# A minibinder against a cyanobacterial DUF1257 domain-containing protein

The starting design, a 79-residue minibinder, pairs its second strand with a target strand and lays its second helix against a target helix.

Target sequence: MSHFSTLRTKITESEILKSSLRDLGINVKTEADVRGYNGQRVRADIVAVLDGEYDLGWSRNADGTFDLIADLWGVAKKHNQTELINSINQKYAVNKTLAEVKRPGLQNANVKLVVQK

Starting design: MKSKIEKLIIEYKLGIELTIEFGNYVLMVFLPVKSKDESKIKKELKEALKELKKFGEKAEKILKELKINEDVKYKIKIN

A model of the two together, with the target as the first chain:
């Protein structure tokens, strides 16, 4: 039986997701396997390659949103999975919002991003 | 330069700043006013406010969709 969970997300922008992972210092692969328990692997569109033996993956659904695919028990062995996923979502939200700054009317805006923690 | 108030306004960078929180991040977006003509400054501030409100509403929608901050609010300050 697979230990992989599939969680629906509201992420829609693959390039923004990839850049957000890279901003967090996470190695990214595309069209690659997500590592799971006992050498199990599941194909995903985007893979966050984590320290250890477990990864996070995302695959796009027909409706344009991404599912998160991972062996979250395995990821939790070396990471705080909740904090990691939250950090990815926060960075994605920041970067998606920053894409709106490039529209007319905001071209001359000065933008500053500060980390509170 | 006739008064301290008029000189002080000229010496400060005028504009409107929006701030918004994304969990552990704070995003600050500043639209400067470029005109030195007082009547045009008022018009530029109005236009900047309008654009920053549009931006803030989109940012709030993104935060709500991703369930980052349910009670998210942006703040706008005239500088």
């Amino acid at each position: 039986m697979s230990h992989f969970s599939t969680l629906r997300t509201k992420i829609t922008e693959s390039e923004i997701l990839k850049s957000s992972l890279r901003d967090l210092g996470i190695n990214v692969k595309t069209e690659a396997d997500v590592r799971g328990y006992n050498g199990q692997r599941v194909r995903a569109d985007i893979v966050a390659v984590l320290d250890g033996e477990y990864d996070l993956g995302w695959s796009r659904n027909a409706d344009g949103t991404f599912d998160l695919i991972a062996d979250l028990w395995g990821v939790a062995k070396k990471h705080n999975q909740t904090e990691l996923i939250n950090s990815i979502n926060q960075k994605y939200a920041v970067n998606k919002t920053l894409a709106e700054v490039k529209r007319p009317g905001l071209q001359n805006a000065n933008v500053k991003l500060v980390v509170q923690k | 330069m006739k008064s301290k108030i008029e000189k002080l306004i000229i010496e400060y960078k005028l504009g409107i700043e929006l701030t918004i929180e994304f969990g552990n991040y704070v995003l600050m977006v500043f639209l400067p006013v470029k005109s030195k003509d007082e009547s045009k400054i008022k018009k530029e501030l109005k236009e900047a406010l309008k654009e920053l409100k549009k931006f803030g509403e989109k940012a709030e929608k993104i935060l709500k969709e991703l369930k980052i901050n349910e009670d998210v609010k942006y703040k706008i300050k005239i500088n």

Binder Val26, Met28 and Phe30 form backbone hydrogen bonds with target Val114, Lys112 and Asn110, while binder Phe55, Ile62 and Leu66 line the target helix. Every structure and binding outcome here is computed, and none is measured.

Each trial makes substitutions in the baseline, the best binder so far.

## Trial 1: leucine 31 to tryptophan, lysine 34 to histidine

Problem: Strand residue Leu31 touches target Leu106 and Ala109; loop residue Lys34 has no steady partner. Do these substitutions leave predicted binding unaffected?

Solution: No, it drops. Trp31 keeps target Leu106 but trades Ala109 for Asn108, perhaps fitting awkwardly. His34 makes no steady contact.

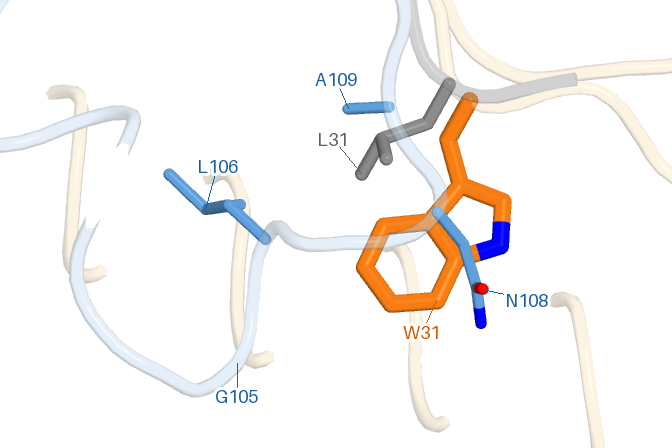
Leucine 31 (gray) to tryptophan (orange), with target Leu106, Asn108 and Ala109 in blue. Each close-up shows one of several predicted models, with close polar atoms joined by dashes; some don't hold up in repeat predictions, and the text doesn't count them.

## Trial 2: tyrosine 12 to methionine, valine 26 to leucine, lysine 67 to phenylalanine

Problem: Val26 pairs with target Val114 and touches Gln116; helical Tyr12 and loop residue Lys67 lack steady partners. Is predicted binding up, down or flat?

Solution: Up, and this becomes the baseline. Leu26 keeps the same contacts and Met12 gains none. Phe67 reaches target Gln90 and Ala93, plausibly burying more surface, though its effect is not isolated.

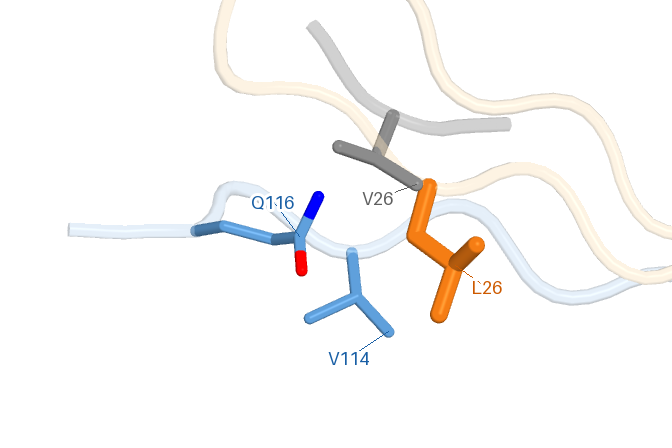
Valine 26 to leucine, beside target Val114 and Gln116.

## Trial 3: leucine 27 to phenylalanine, proline 32 to tyrosine

Problem: On the pairing strand, Leu27 touches target Leu113 and Pro32 grazes Asn108. Is this variant predicted to bind better?

Solution: No, far worse. Phe27 adds target Thr97, Leu98 and Val111, and Tyr32 hydrogen-bonds to Asn110. Despite these gains, the bulky rings may strain the pairing.

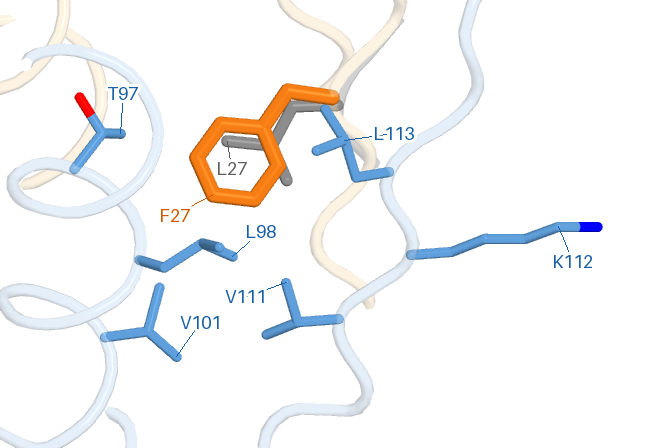
Leucine 27 to phenylalanine, among target Thr97, Leu98, Val111 and Leu113.

## Trial 4: isoleucine 16 to valine, leucine 27 to isoleucine, methionine 28 to leucine

Problem: Leu27 meets target Leu113 and Met28 meets Lys112; first-strand Ile16 has no steady partner. Are these substitutions bad news for predicted binding?

Solution: Yes, it suffers. Ile27 exchanges target Leu113 for Thr97 and Leu98, Leu28 keeps Lys112, and Val16 stays uninvolved. The contacts reveal no clear cause.

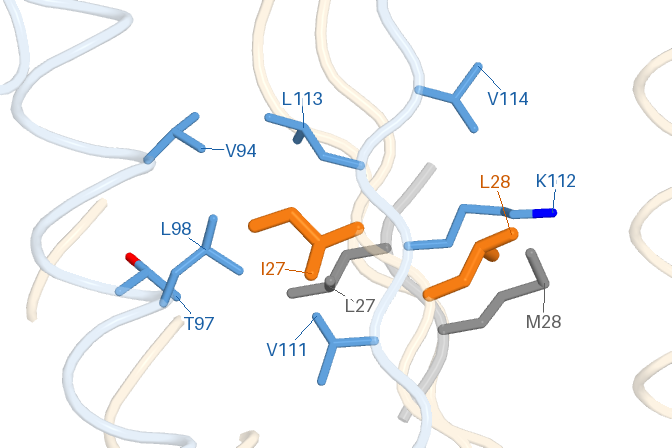
Leucine 27 to isoleucine and methionine 28 to leucine, near target Thr97, Leu98 and Lys112.

## Trial 5: leucine 27 to isoleucine, leucine 63 to phenylalanine

Problem: Leu27 touches target Leu113, and helical Leu63 touches target Ala93. Is this variant predicted to be stronger than the baseline?

Solution: No, about equivalent, so the baseline stays. Ile27 again meets target Thr97 and Leu98; Phe63 keeps Ala93. Isoleucine seems tolerable, so the previous loss may stem from its companions.

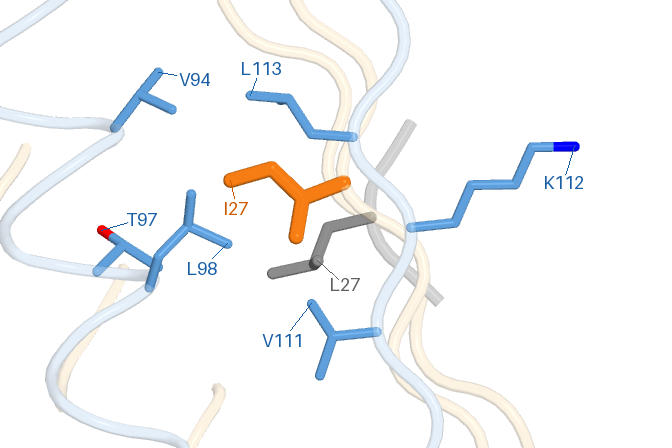
Leucine 27 to isoleucine, near target Thr97, Leu98 and Leu113.

## Trial 6: phenylalanine 22 to aspartate, glutamate 51 to aspartate

Problem: First-strand Phe22 rests on target Val94, and helical Glu51 on target Gly105. Is predicted binding unaffected?

Solution: No, it drops sharply. Asp51 keeps target Gly105; Asp22 loses Val94 and gains a backbone hydrogen bond to Gln90. A charge probably suits this nonpolar patch poorly.

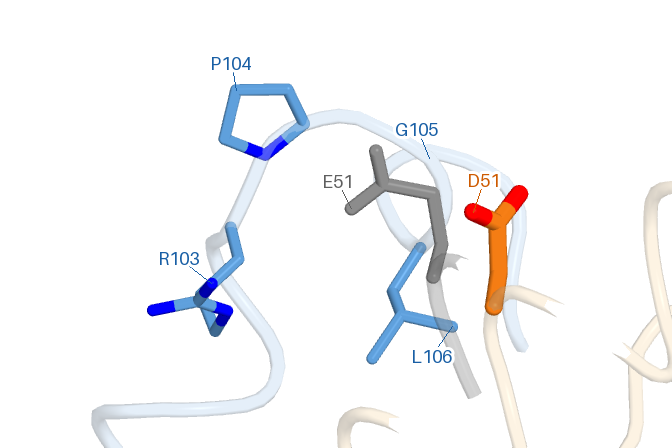
Glutamate 51 to aspartate, beside target Gly105 and Leu106.

## Trial 7: phenylalanine 30 to leucine, glutamate 51 to aspartate, glutamate 65 to isoleucine

Problem: Phe30 pairs with target Asn110, Glu51 touches Gly105, and helical Glu65 grazes Lys10. Does predicted binding rise, fall or hold?

Solution: It falls steeply. No reliable placement on the target emerges, so contacts cannot explain the loss.

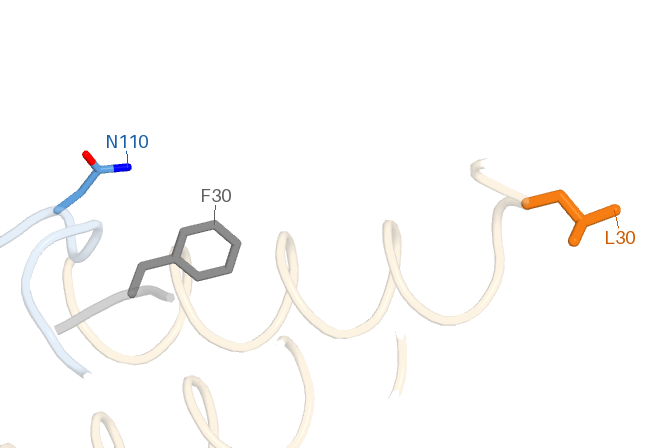
Phenylalanine 30 to leucine near target Asn110, overlaid on the baseline's pose.

## Trial 8: lysine 34 to phenylalanine, phenylalanine 67 to histidine

Problem: In this baseline, Lys34 touches target Asn108, and Phe67 covers Gln90 and Ala93. Does predicted binding improve?

Solution: No, it is far worse. Phe34 loses contact, His67 only brushes target Asn89, and the binder shifts, breaking its Asn24 bond to target Gln116. Phe67 may serve as an anchor.

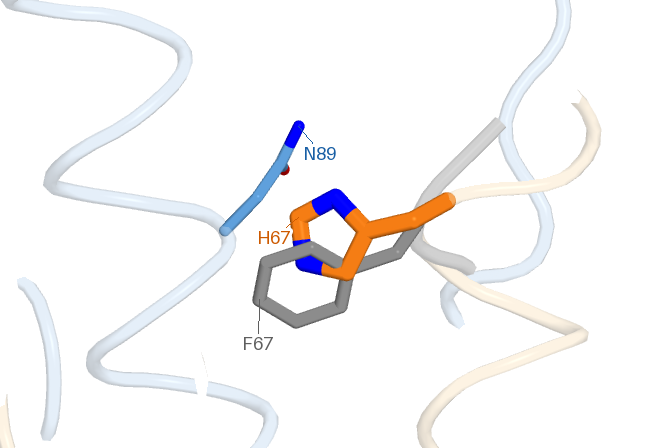
Phenylalanine 67 to histidine near target Asn89, with the old binder overlaid on the new pose.

## Trial 9: glutamate 21 to alanine, asparagine 24 to aspartate, phenylalanine 30 to leucine

Problem: First-strand Glu21 grazes target Gln116, loop residue Asn24 bonds to it, and Phe30 pairs with target Asn110. Is this bad news for predicted binding?

Solution: Yes, it declines. These contacts all survive, leaving the loss unexplained.

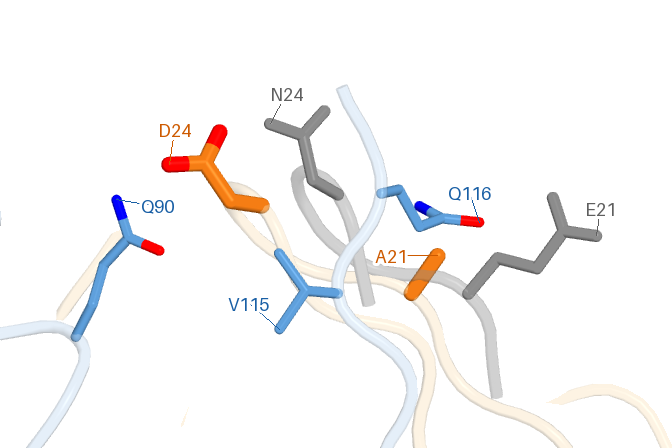
Asparagine 24 to aspartate and glutamate 21 to alanine, near target Gln90 and Gln116.

## Trial 10: phenylalanine 22 to valine, phenylalanine 30 to leucine, phenylalanine 67 to histidine

Problem: Phe22 meets target Val94, Phe30 pairs with Asn110, and Phe67 covers Gln90 and Ala93. Is a stronger binder predicted?

Solution: No, a far weaker one, with no dependable placement. Replacing these phenylalanines together may remove too much hydrophobic packing.

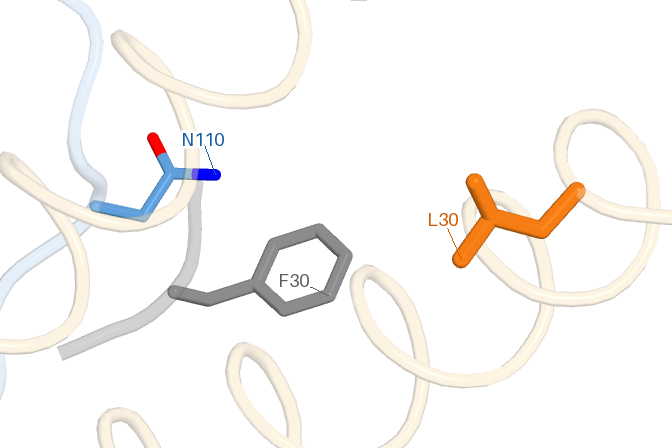
Phenylalanine 30 to leucine beside target Asn110, superimposed on the baseline's pose.

## Trial 11: leucine 26 to methionine, leucine 31 to tryptophan, leucine 63 to histidine

Problem: Leu26 meets target Val114 and Gln116, Leu31 meets Leu106 and Ala109, and Leu63 meets Ala93. Does predicted binding stay unchanged?

Solution: No, it drops greatly. Met26 adds packing against target Val114, but Trp31 again trades Ala109 for Asn108, and His63 puts a polar ring against Ala93. Either ring could be costly.

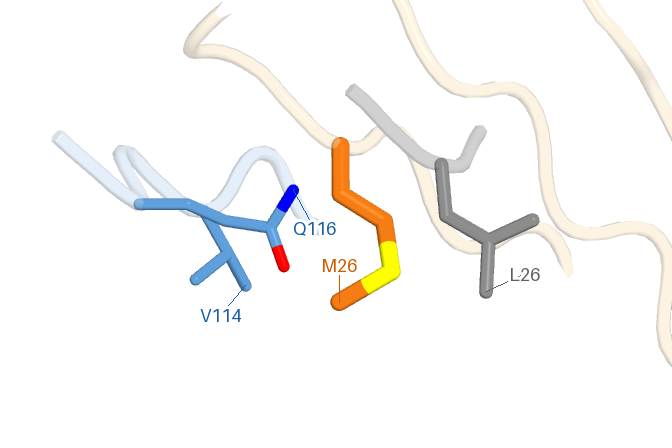
Leucine 26 to methionine, beside target Val114 and Gln116.

## Trial 12: glutamate 51 to aspartate, phenylalanine 55 to valine, glutamate 65 to leucine

Problem: Phe55 spans target Thr97, Glu100, Val101 and Leu106; Glu51 touches Gly105, and Glu65 grazes Lys10. Is predicted binding up, down or flat?

Solution: Far down. Val55 retains only target Leu106, while Asp51 and Leu65 merely skim the surface. Valine is probably too short to fill this site.

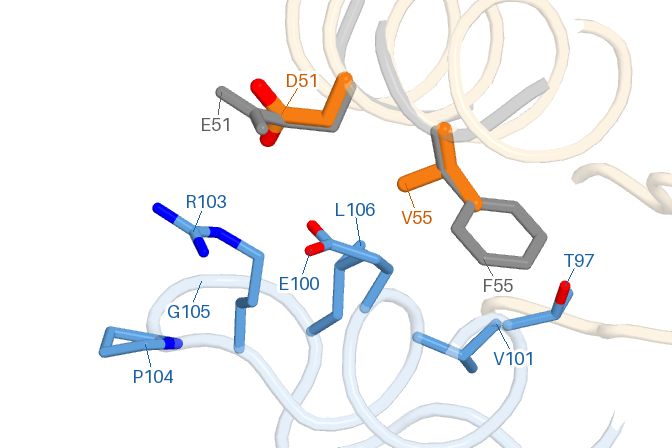
Phenylalanine 55 to valine and glutamate 51 to aspartate, near target Val101, Gly105 and Leu106.

## Trial 13: leucine 27 to histidine, leucine 52 to tyrosine

Problem: Leu27 touches target Leu113, and helical Leu52 brushes target Leu106. Is better binding predicted?

Solution: No, far worse, and the binder's placement becomes uncertain. Histidine's polarity or tyrosine's bulk may disrupt nonpolar packing.

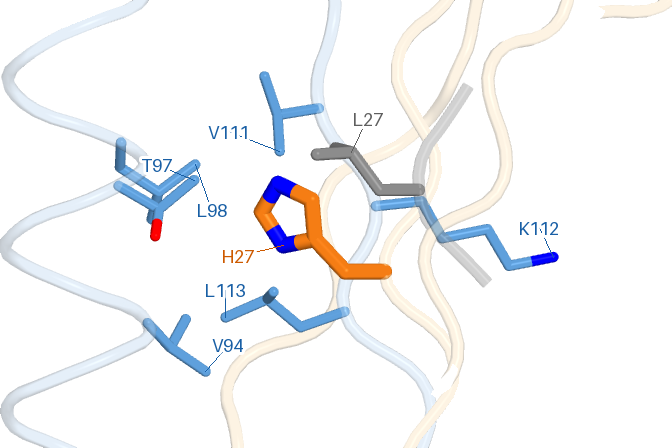
Leucine 27 to histidine, with target Val94, Leu98 and Leu113.

## Trial 14: glutamate 21 to serine, phenylalanine 55 to leucine

Problem: Glu21 grazes target Gln116; Phe55 spans Thr97, Glu100, Val101 and Leu106. Is this bad news for predicted binding?

Solution: No, it is roughly neutral, and the baseline stays. Both replacements preserve those contacts, suggesting that position 55 needs hydrophobic reach more than aromaticity.

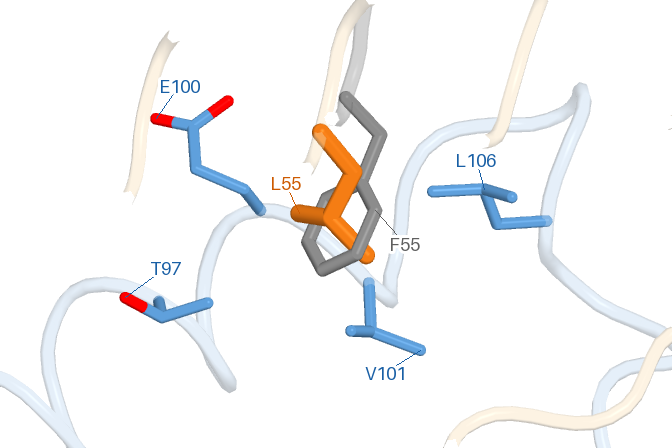
Phenylalanine 55 to leucine, against target Thr97, Glu100, Val101 and Leu106.

## Trial 15: lysine 54 to leucine, alanine 59 to glutamate

Problem: On the second helix, Lys54 brushes target Arg103 and Ala59 brushes Thr97. Is this variant predicted to bind more strongly?

Solution: No, much more weakly. Leu54 has no steady partner, and Glu59 presses against target Glu100, where like charges probably repel.

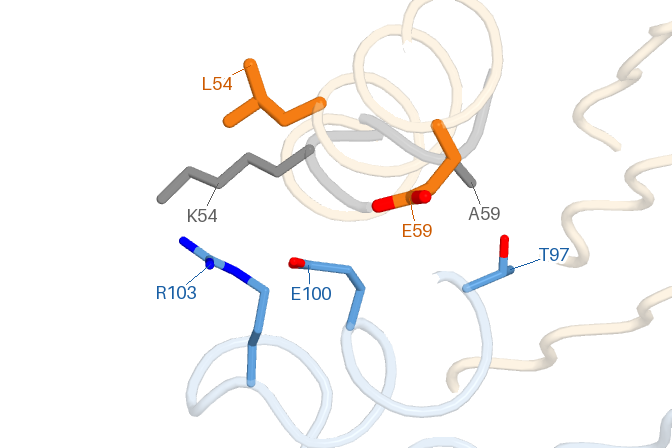
Alanine 59 to glutamate and lysine 54 to leucine, near target Thr97, Glu100 and Arg103.

## Trial 16: methionine 28 to asparagine, lysine 34 to glutamine, glutamate 51 to aspartate

Problem: Met28 pairs with and lies against target Lys112, Lys34 touches Asn108, and Glu51 touches Gly105. Is predicted binding unaffected?

Solution: No, it plunges, leaving no trustworthy arrangement. Asparagine's poor fit to strands is one possible cause.

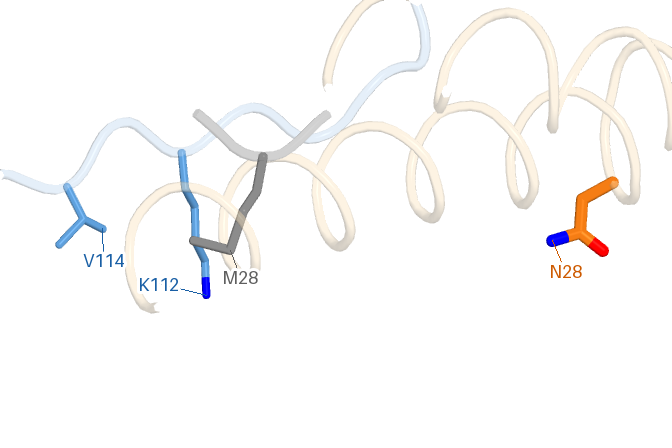
Methionine 28 to asparagine near target Lys112 and Val114, overlaid on the baseline's pose.

## Trial 17: glutamate 51 to aspartate, glutamate 65 to valine

Problem: Glu51 touches target Gly105, and Glu65 grazes target Lys10. Does predicted binding rise, fall or hold?

Solution: It falls. Asp51 keeps target Gly105 and Val65 settles against Lys10, so the contacts offer no explanation. Both replacements favor helices less than glutamate, which may matter.

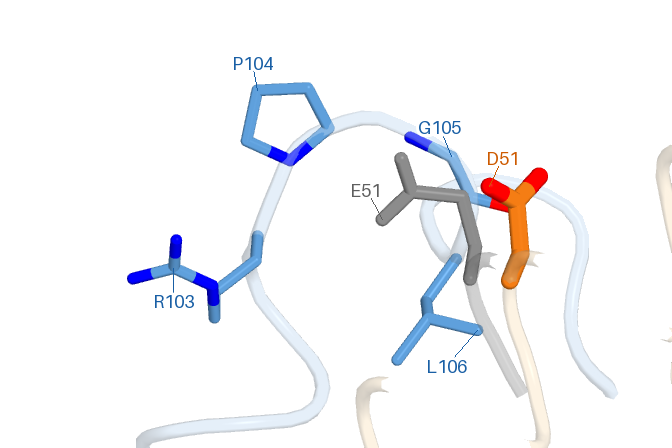
Glutamate 51 to aspartate, near target Arg103 and Gly105.

## Trial 18: glutamate 51 to lysine, leucine 66 to glutamine

Problem: Glu51 touches target Gly105; Leu66 touches target Lys10, Tyr92 and Ala93. Is this variant predicted to bind better?

Solution: Yes, and it becomes the baseline. Lys51 keeps target Gly105, while Gln66 meets Asn89, Gln90 and Ala93, with a backbone hydrogen bond to Gln90. That bond may help, although the charge reversal could also contribute.

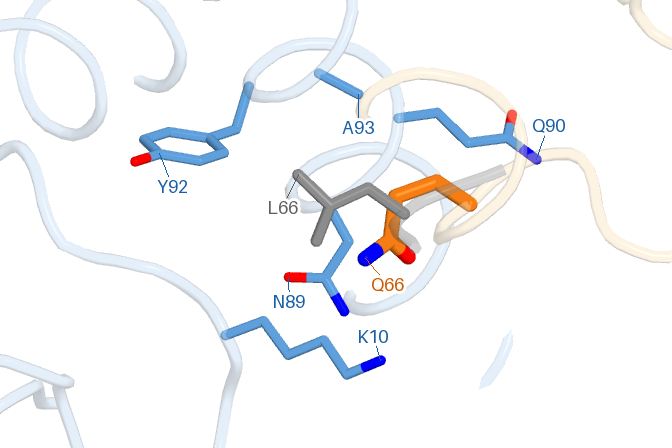
Leucine 66 to glutamine, beside target Asn89, Gln90 and Ala93.

## The final design

The best design overall: MKSKIEKLIIEMKLGIELTIEFGNYLLMVFLPVKSKDESKIKKELKEALKKLKKFGEKAEKILKEQFINEDVKYKIKIN

It carries tyrosine 12 to methionine, valine 26 to leucine, glutamate 51 to lysine, leucine 66 to glutamine and lysine 67 to phenylalanine. Its interface is confidently modelled, and its predicted binding is far better than the starting design's.

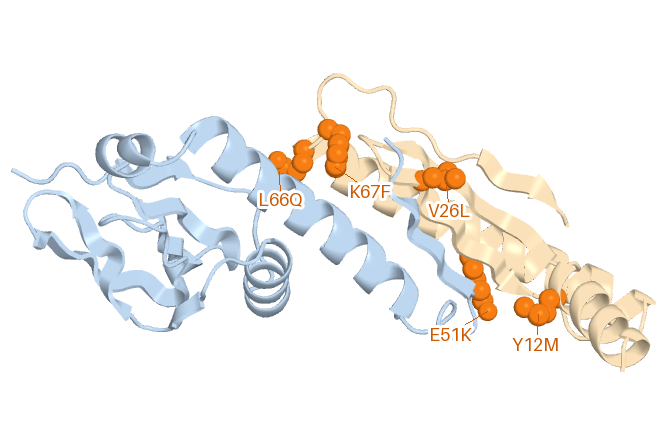
The final complex, with the target pale blue, the binder pale orange and substituted side chains as orange spheres.

## What this target wants

The predictions favor backbone pairing from binder positions 24, 26, 28 and 30 to target Gln116, Val114, Lys112 and Asn110. Alongside, they favor medium aliphatic side chains at binder 27 and 31, and phenylalanine at 22, 30 and 67.

On the binder helix, they favor phenylalanine or leucine at 55, a hydrophobic residue at 63, and lysine at 51 together with glutamine at 66. Binder Lys58 retains a salt bridge to target Glu100.

They disfavor rings at binder 27, tryptophan at 31, aspartate at 22 or 51, valine at 55, glutamate at 59, and histidine at 63 or 67. Because every trial combines substitutions, each of these preferences remains an inference.